# Nanobody substitutions against toxin ParE1/3/4

The target was toxin ParE1/3/4 from Falsiroseomonas.

Target sequence: MLRLRFFPAAIADLVDTRAYVADHRPASAGPLVDRLIDRVRLLADHPDAGERLPRLGPGVRRLTEAPYVILYRTTAEEVQVLRILHGARRITRRALPPG

Starting nanobody sequence: QVQLVESGGGLVQAGDSLRLSCAASGLTLGAIFQGWFRQAPGREREFVASIDVRYGETYGTDSVKGRFAISRDNAKNTMYLQMNSLKPEDTAVYYCAALDYVGGGNLSLYWGQGTQVTVSS

Backbone model:
């Protein structure tokens, strides 16, 4: 299994998501974040589970946990979680963190 | 049980320095992220700085870049935020956070209770 690495942008996305959901359904915010993290955890064992997005760069994939999309990249050594975005948002190269 | 306890906050004047500490207990060697967030009154909690526990790489948000430095003492299981050239805009409750595999192997995001930093002009 590959190591998981969360980029700061992905952690910020989780925090923003929790805040948004807490404003609307406070009791749901924690469980949603837990589900997103659990979905990401499975990528260490199954790095090819997500849909390939080669237009965004080599190794870039997405995995859906509706209504959110987890953007990640695989390398030889790790699964890099790049972003966690609401599925209605358009995903472009500008959405990826540097590096 | 994971506990994160911030300390080192206080009232200082613009231009001063403070060093925040985040003492962690219950984290495992599988911890993959530690960082600082802050929340000013009436604003959303925002990212400040982070350290990749395994590789030691650090990141800081643009508004603190060059002024704040994050570091970690592995022997004490303590993360630090050195805050230099403080500005009134840095006034906030500062929270430490960690992403770790604890309690049955589930990856979870943990928070401290926060420490107040107040910077007067």
């Amino acid at each position: 299994m590959l190591r998981l690495r969360f980029f700061p942008a992905a952690i910020a996305d989780l925090v923003d998501t929790r805040a948004y959901v807490a404003d609307h359904r406070p009791a749901s915010a924690g469980p949603l974040v837990d589900r997103l993290i659990d979905r990401v955890r499975l990528l260490a064992d199954h790095p090819d589970a997500g849909e390939r997005l080669p237009r965004l760069g080599p190794g870039v994939r997405r995995l859906t946990e509706a209504p959110y999309v987890i953007l990640y990249r695989t390398t030889a050594e790790e699964v890099q979680v790049l972003r966690i975005l609401h599925g209605a948002r358009r995903i472009t190269r500008r959405a990826l963190p540097p590096g | 049980q994971v506990q994160l306890v911030e300390s080192g906050g206080g009232l200082v004047q613009a231009g001063d320095s403070l060093r925040l500490s985040c003492a962690a207990s219950g984290l495992t060697l599988g911890a993959i992220f530690q960082g600082w967030f802050r929340q000013a009154p009436g604003r959303e909690r925002e990212f400040v700085a982070s350290i990749d526990v395994r590789y030691g790489e650090t990141y800081g948000t643009d508004s603190v870049k060059g002024r704040f430095a994050i570091s970690r003492d592995n022997a004490k299981n303590t993360m630090y935020l050195q805050m230099n050239s403080l500005k009134p805009e840095d006034t906030a409750v500062y929270y430490c956070a960690a992403l770790d595999y604890v309690g049955g192997g589930n990856l979870s995001l943990y928070w401290g209770q926060g420490t107040q930093v107040t910077v007067s002009s």

All structures and binding outcomes described here were computed, and none was tested experimentally.

## S to D at position 50 and D to H at position 52

Relative to the starting design, predicted binding deteriorated with these CDR2 substitutions. Binder S50 had grazed target P8, and D52 had formed a salt bridge with target R5. The variant could not be placed reliably. Losing the acid beside R5 or adding one near nonpolar P8 may have been responsible. The starting sequence remained the working design.

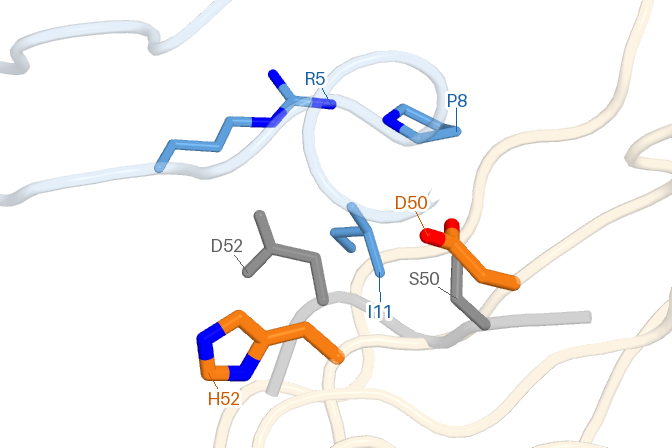
S to D at position 50 and D to H at position 52, with old side chains gray, new ones orange, and target R5, P8 and I11 blue. The close-ups each come from a single predicted structure, whose polar contacts are dashed; some don't hold up in repeat predictions, and the text doesn't count them.

## N to S at position 106

This CDR3 substitution left predicted binding about the same and was not kept. Binder N106 had only brushed target R41. The shorter serine made no lasting contact, although the neighboring G105 backbone gained a hydrogen bond to R41.

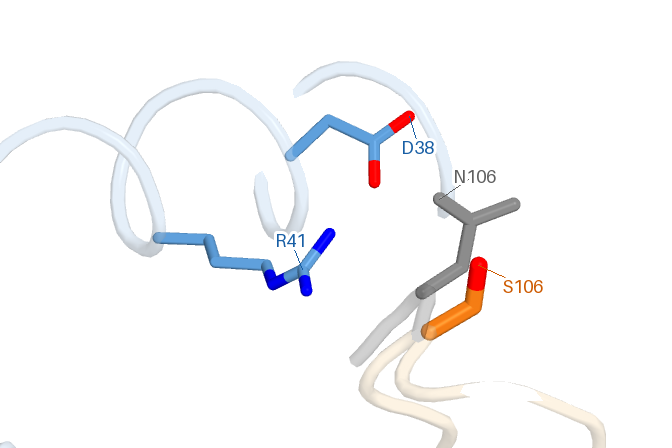
N to S at position 106, with target D38 and R41.

## L to W at position 107

The computed outcome was a loss of binding. Binder L107, in CDR3, had packed against hydrophobic target F6 and I37, whereas the tryptophan variant found no dependable pose. The large, rigid ring probably fitted this space poorly, so leucine stayed.

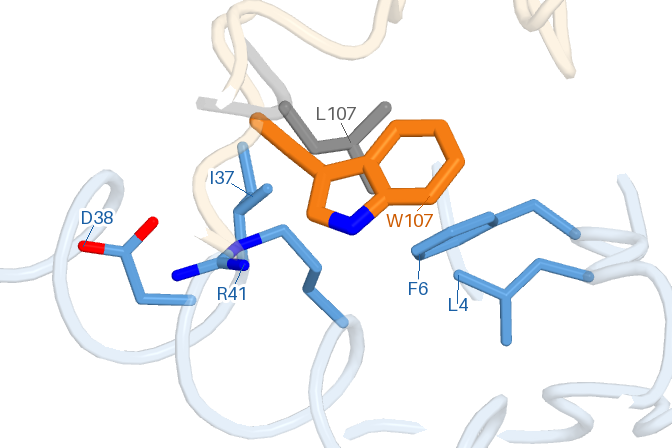
L to W at position 107, overlaid on the earlier pose with target L4, F6, I37, D38 and R41.

## S to L at position 108

With this CDR3 substitution, the binder's engagement was expected to be impaired. Binder S108 had lightly touched target I37. Leucine could in principle have extended that contact, but no convincing complex emerged and the variant was dropped. The site may have favored a polar side chain.

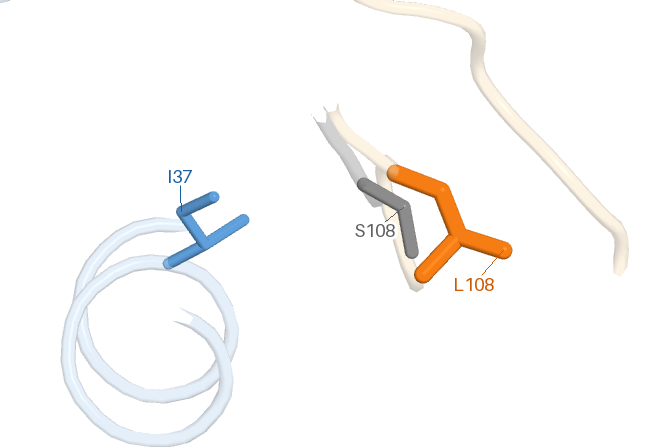
S to L at position 108, overlaid on the earlier pose with target I37.

## L to Y at position 99

Against the working design, modeled binding worsened. Binder L99, in CDR3, had rested on target F6 and I11, and tyrosine left the pose uncertain. A longer aromatic side chain with a hydroxyl may have been hard to bury against this nonpolar patch. Leucine was retained.

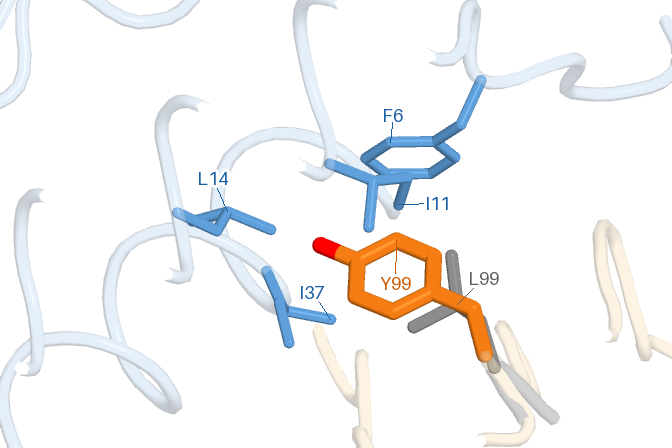
L to Y at position 99, overlaid on the earlier pose with target F6, I11, L14 and I37.

## S to R at position 108

This substitution strengthened predicted binding and entered the working design. Serine's faint contact with target I37 disappeared, and arginine had no consistent partner in this model. Binder L107 meanwhile traded packing on target F6 for packing on R41. A positive charge may have suited the nearby acidic target residues D34 and D38, though no direct contact established that here.

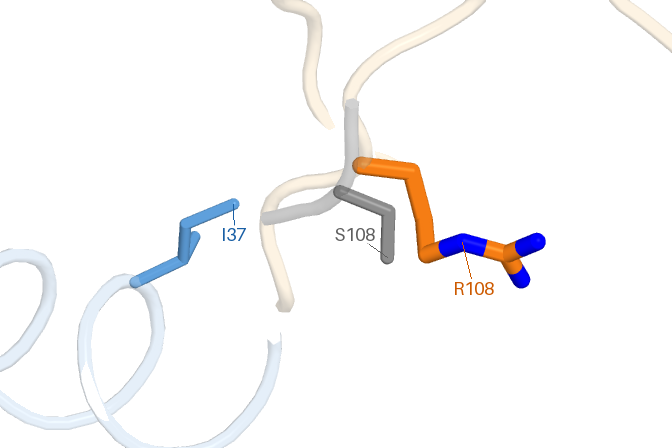
S to R at position 108, with target I37.

## Y to S at position 55

The result was a predicted gain in binding, and the substitution was carried forward. Binder Y55, in CDR2, had by then only skimmed target R3 and E78, and serine held on to neither. Elsewhere, binder R45 gained a salt bridge with target D16, L109 packed on target L14, and E44 no longer lay near the like-charged target D16. Binder Y59 lost its packing on target P8. Removing the bulky ring may have let the nanobody settle differently.

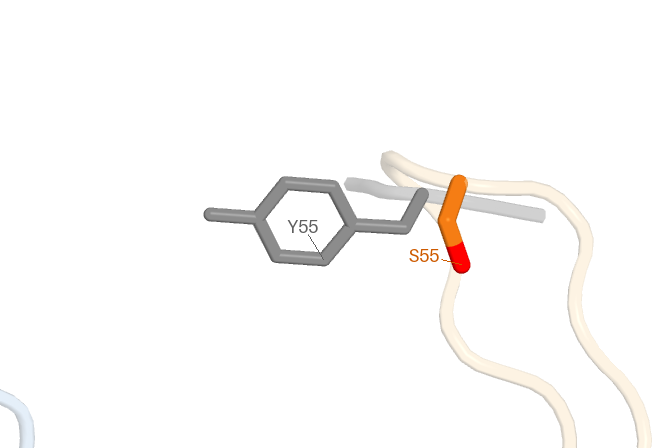
Y to S at position 55, with the old binder overlaid on the new pose and no target residue near enough to draw.

## R to N at position 54 and N to I at position 106

With this pair, the binder's engagement was expected to be enhanced, and both joined the working design. Neither residue at CDR2 position 54 contacted the target consistently, and both residues at position 106 merely grazed target D38. The contacts therefore did not explain the gain. Removing a positive charge near target R3 might have helped, but neither substitution was tested alone.

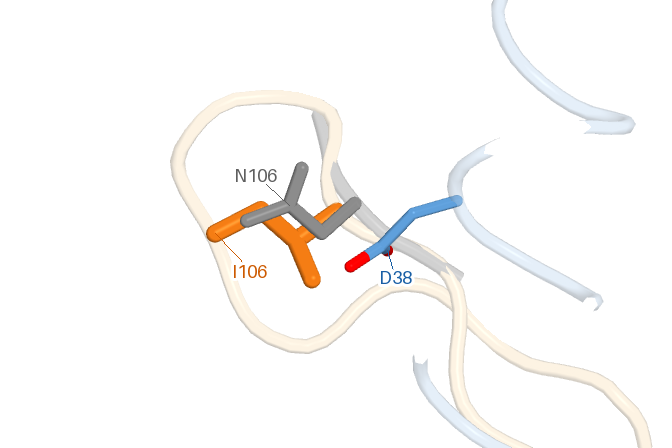
N to I at position 106, with target D38.

## F to M at position 33, L to D at position 107, R to N at position 108 and L to I at position 109

Relative to the working design, predicted binding deteriorated sharply, and the set was discarded. Binder F33, in CDR1, had packed on target P8 and I11, L107 on target F6 and I37, and L109 on target I11 and L14. Binder R108 had by this stage formed salt bridges with target D34 and D38. The variant had no reliable pose. Placing an acid against a hydrophobic patch and removing the salt bridges were both plausible causes.

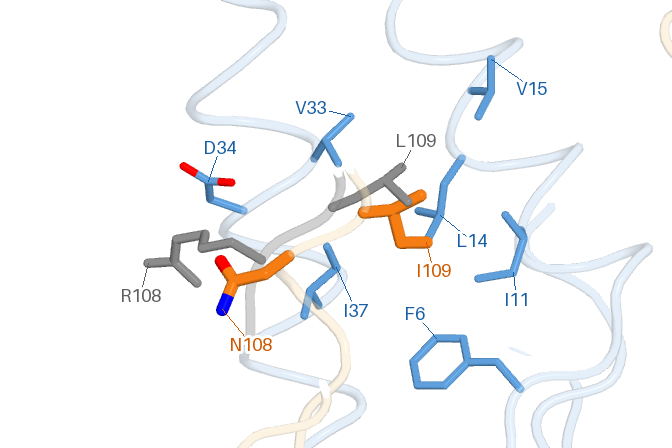
L to I at position 109 and R to N at position 108, overlaid on the earlier pose with target residues including I11, L14, D34 and I37.

## F to W at position 33, Y to W at position 101, G to P at position 104 and G to T at position 105

Together these substitutions strengthened modeled binding and gave the new working design. Binder W33 kept phenylalanine's packing on target I11 but not on P8. In CDR3, W101 packed against target R41, which tyrosine had only brushed. Binder T105 lost glycine's backbone hydrogen bond to R41, and position 104 still lacked a steady contact.

Elsewhere, binder I32 gained packing on target F6, N54 met target R3, and R45 hydrogen-bonded to the backbone of target V15. Binder L99 lost packing on target I11, as did L107 on target I37. Replacing flexible glycines may have steadied the loop, but no single substitution could be credited.

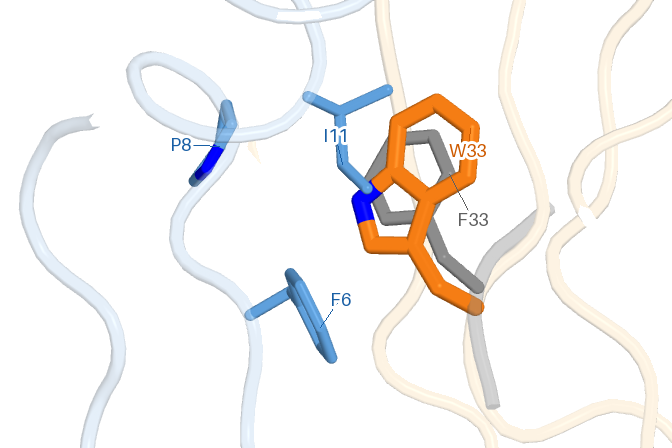
F to W at position 33, with target F6, P8 and I11.

## W to Y at position 101

The computed outcome was no real change in binding. Tyrosine packed on target R41 as tryptophan had, and added a hydrogen bond. Binder L107 regained target I37, while R45 lost its hold on target V15 and L109 on target L14. Either ring seemed adequate against the arginine, and W101 stayed.

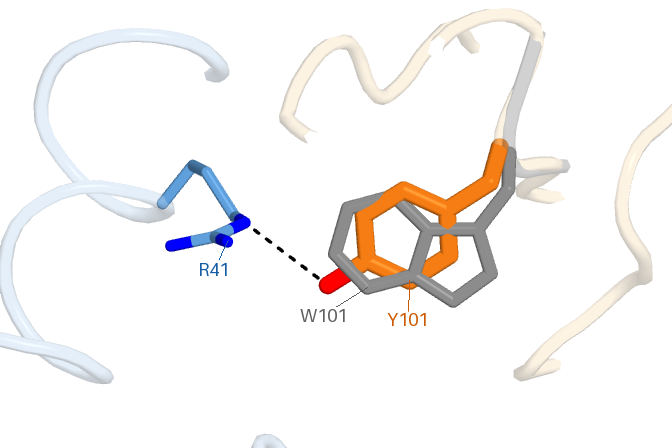
W to Y at position 101, with target R41.

## L to V at position 107

With this substitution, the binder's engagement was expected to be severely impaired, and it was not adopted. Binder L107 had only lightly touched target L4, F6, I37 and D38, yet valine gave no trustworthy pose. Since larger tryptophan had also fared poorly, leucine's particular shape probably mattered, perhaps in supporting CDR3.

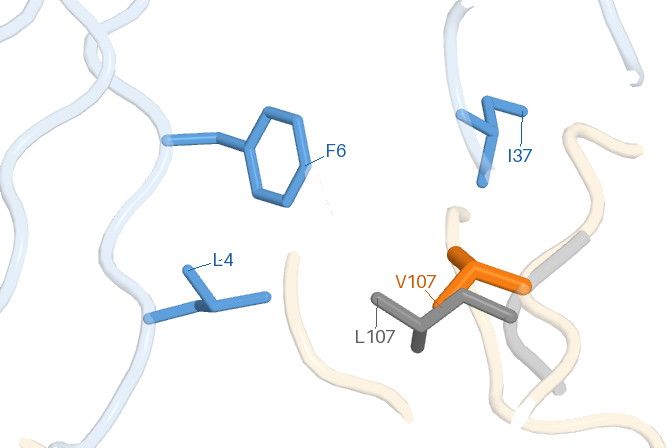
L to V at position 107, with target L4, F6 and I37.

## W to F at position 33 and V to P at position 102

Predicted binding fell far below that of the working design, and neither substitution was kept. Binder F33 retained target I11 and recovered P8, while neither residue at CDR3 position 102 made a lasting contact. Binder L107 regained target I37, but E57 lost its salt bridge with target R5, Y59 its packing on target P8, and R45 its hydrogen bond to target V15. Proline may have distorted the loop, although this pair could not establish that.

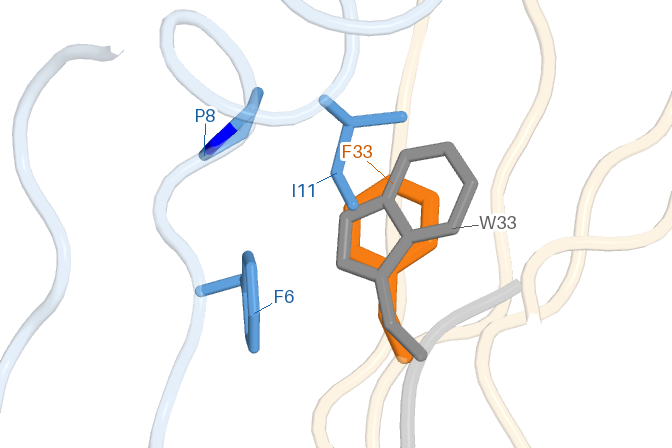
W to F at position 33, with target F6, P8 and I11.

## Q to E at position 34 and W to Y at position 101

This pair left modeled binding essentially unchanged and was set aside. Neither residue at CDR1 position 34 engaged the target steadily, and binder Y101 again packed on and hydrogen-bonded to target R41. Binder L107 replaced L99 against target I37, and R45 lost its hydrogen bond to target V15. Since Y101 alone had been neutral, the added acid appeared to matter little.

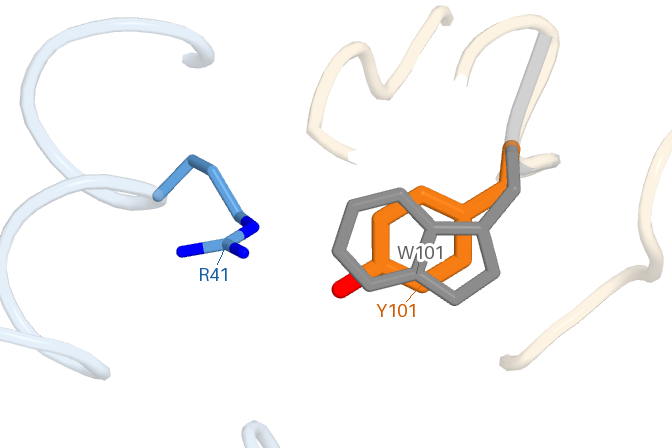
W to Y at position 101, with target R41.

## L to G at position 29

The predicted result was no appreciable change in binding, and leucine stayed. Neither side of this CDR1 substitution had a persistent target contact, which probably explained the tolerance. The binder's T105 backbone gained a hydrogen bond to target R41, while R45 lost contact with target V15.

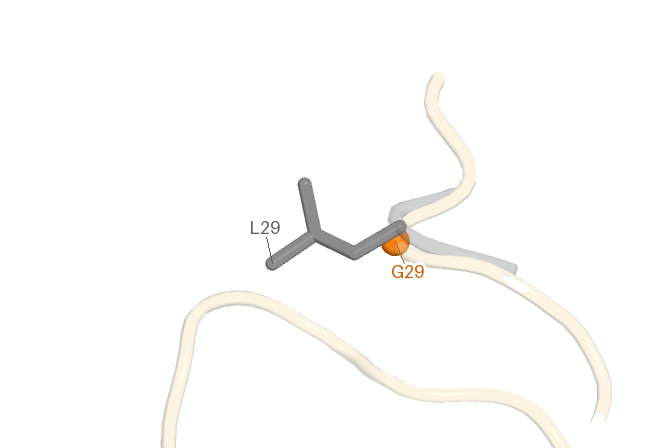
L to G at position 29, with no target residue near enough to draw.

## W to Y at position 101 and V to P at position 102

With these substitutions, engagement was expected to be greatly impaired, and the working design stood. Binder Y101 now only grazed target R41, and P102, like valine, had no steady partner. Binder L107 gained packing on target F6 and I37, but L99 lost I37 and R45 lost its hydrogen bond to target V15. Because Y101 alone had been neutral, the comparison implicated proline, whose constrained backbone probably misplaced the neighboring ring.

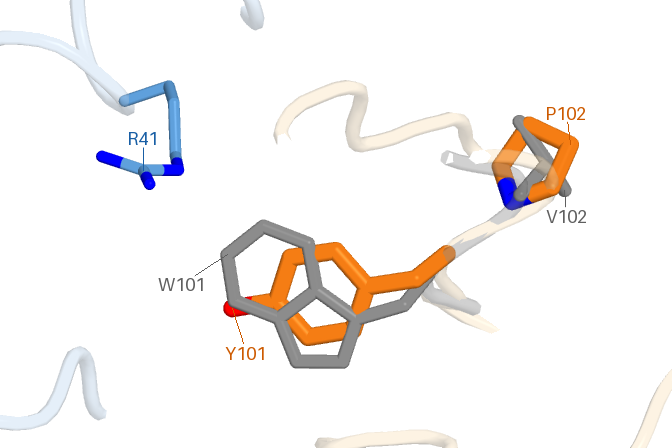
W to Y at position 101 and V to P at position 102, with target R41.

## The final design and the target's preferences

The best design carried W33, N54, S55, W101, P104, T105, I106 and R108. It had a confidently modeled interface and far better predicted binding than the start.

Final sequence: QVQLVESGGGLVQAGDSLRLSCAASGLTLGAIWQGWFRQAPGREREFVASIDVNSGETYGTDSVKGRFAISRDNAKNTMYLQMNSLKPEDTAVYYCAALDWVGPTILRLYWGQGTQVTVSS

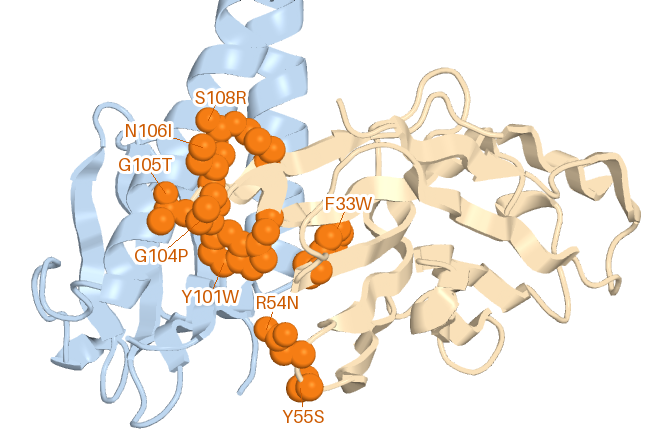
The final complex, with the target pale blue, the binder pale orange, and side chains differing from the start as orange spheres.

The predictions favored hydrophobic coverage of the target's nonpolar face. Binder I32 and L99 met target F6, with L99 also reaching I37, while W33 covered target I11 and L109 covered target L14. The framework contributed through F47 on target P8, F37 on target I11, A12 and V15, R45 on target V15, and W111 on target V15 and R18.

Around that patch, the models favored complementary partners for the target's charges: binder R108 for target D34 and D38, acidic E57 and hydrogen-bonding Y59 for target R5, and W or Y at position 101 for target R41. Small, polar serine was preferred to tyrosine at position 55.

The predictions argued against replacing leucine at binder positions 99 and 107, introducing leucine at 108 or proline at 102, and combining D50 with H52. They also favored preserving the shape of CDR3, where residues with little direct contact could still have a large effect.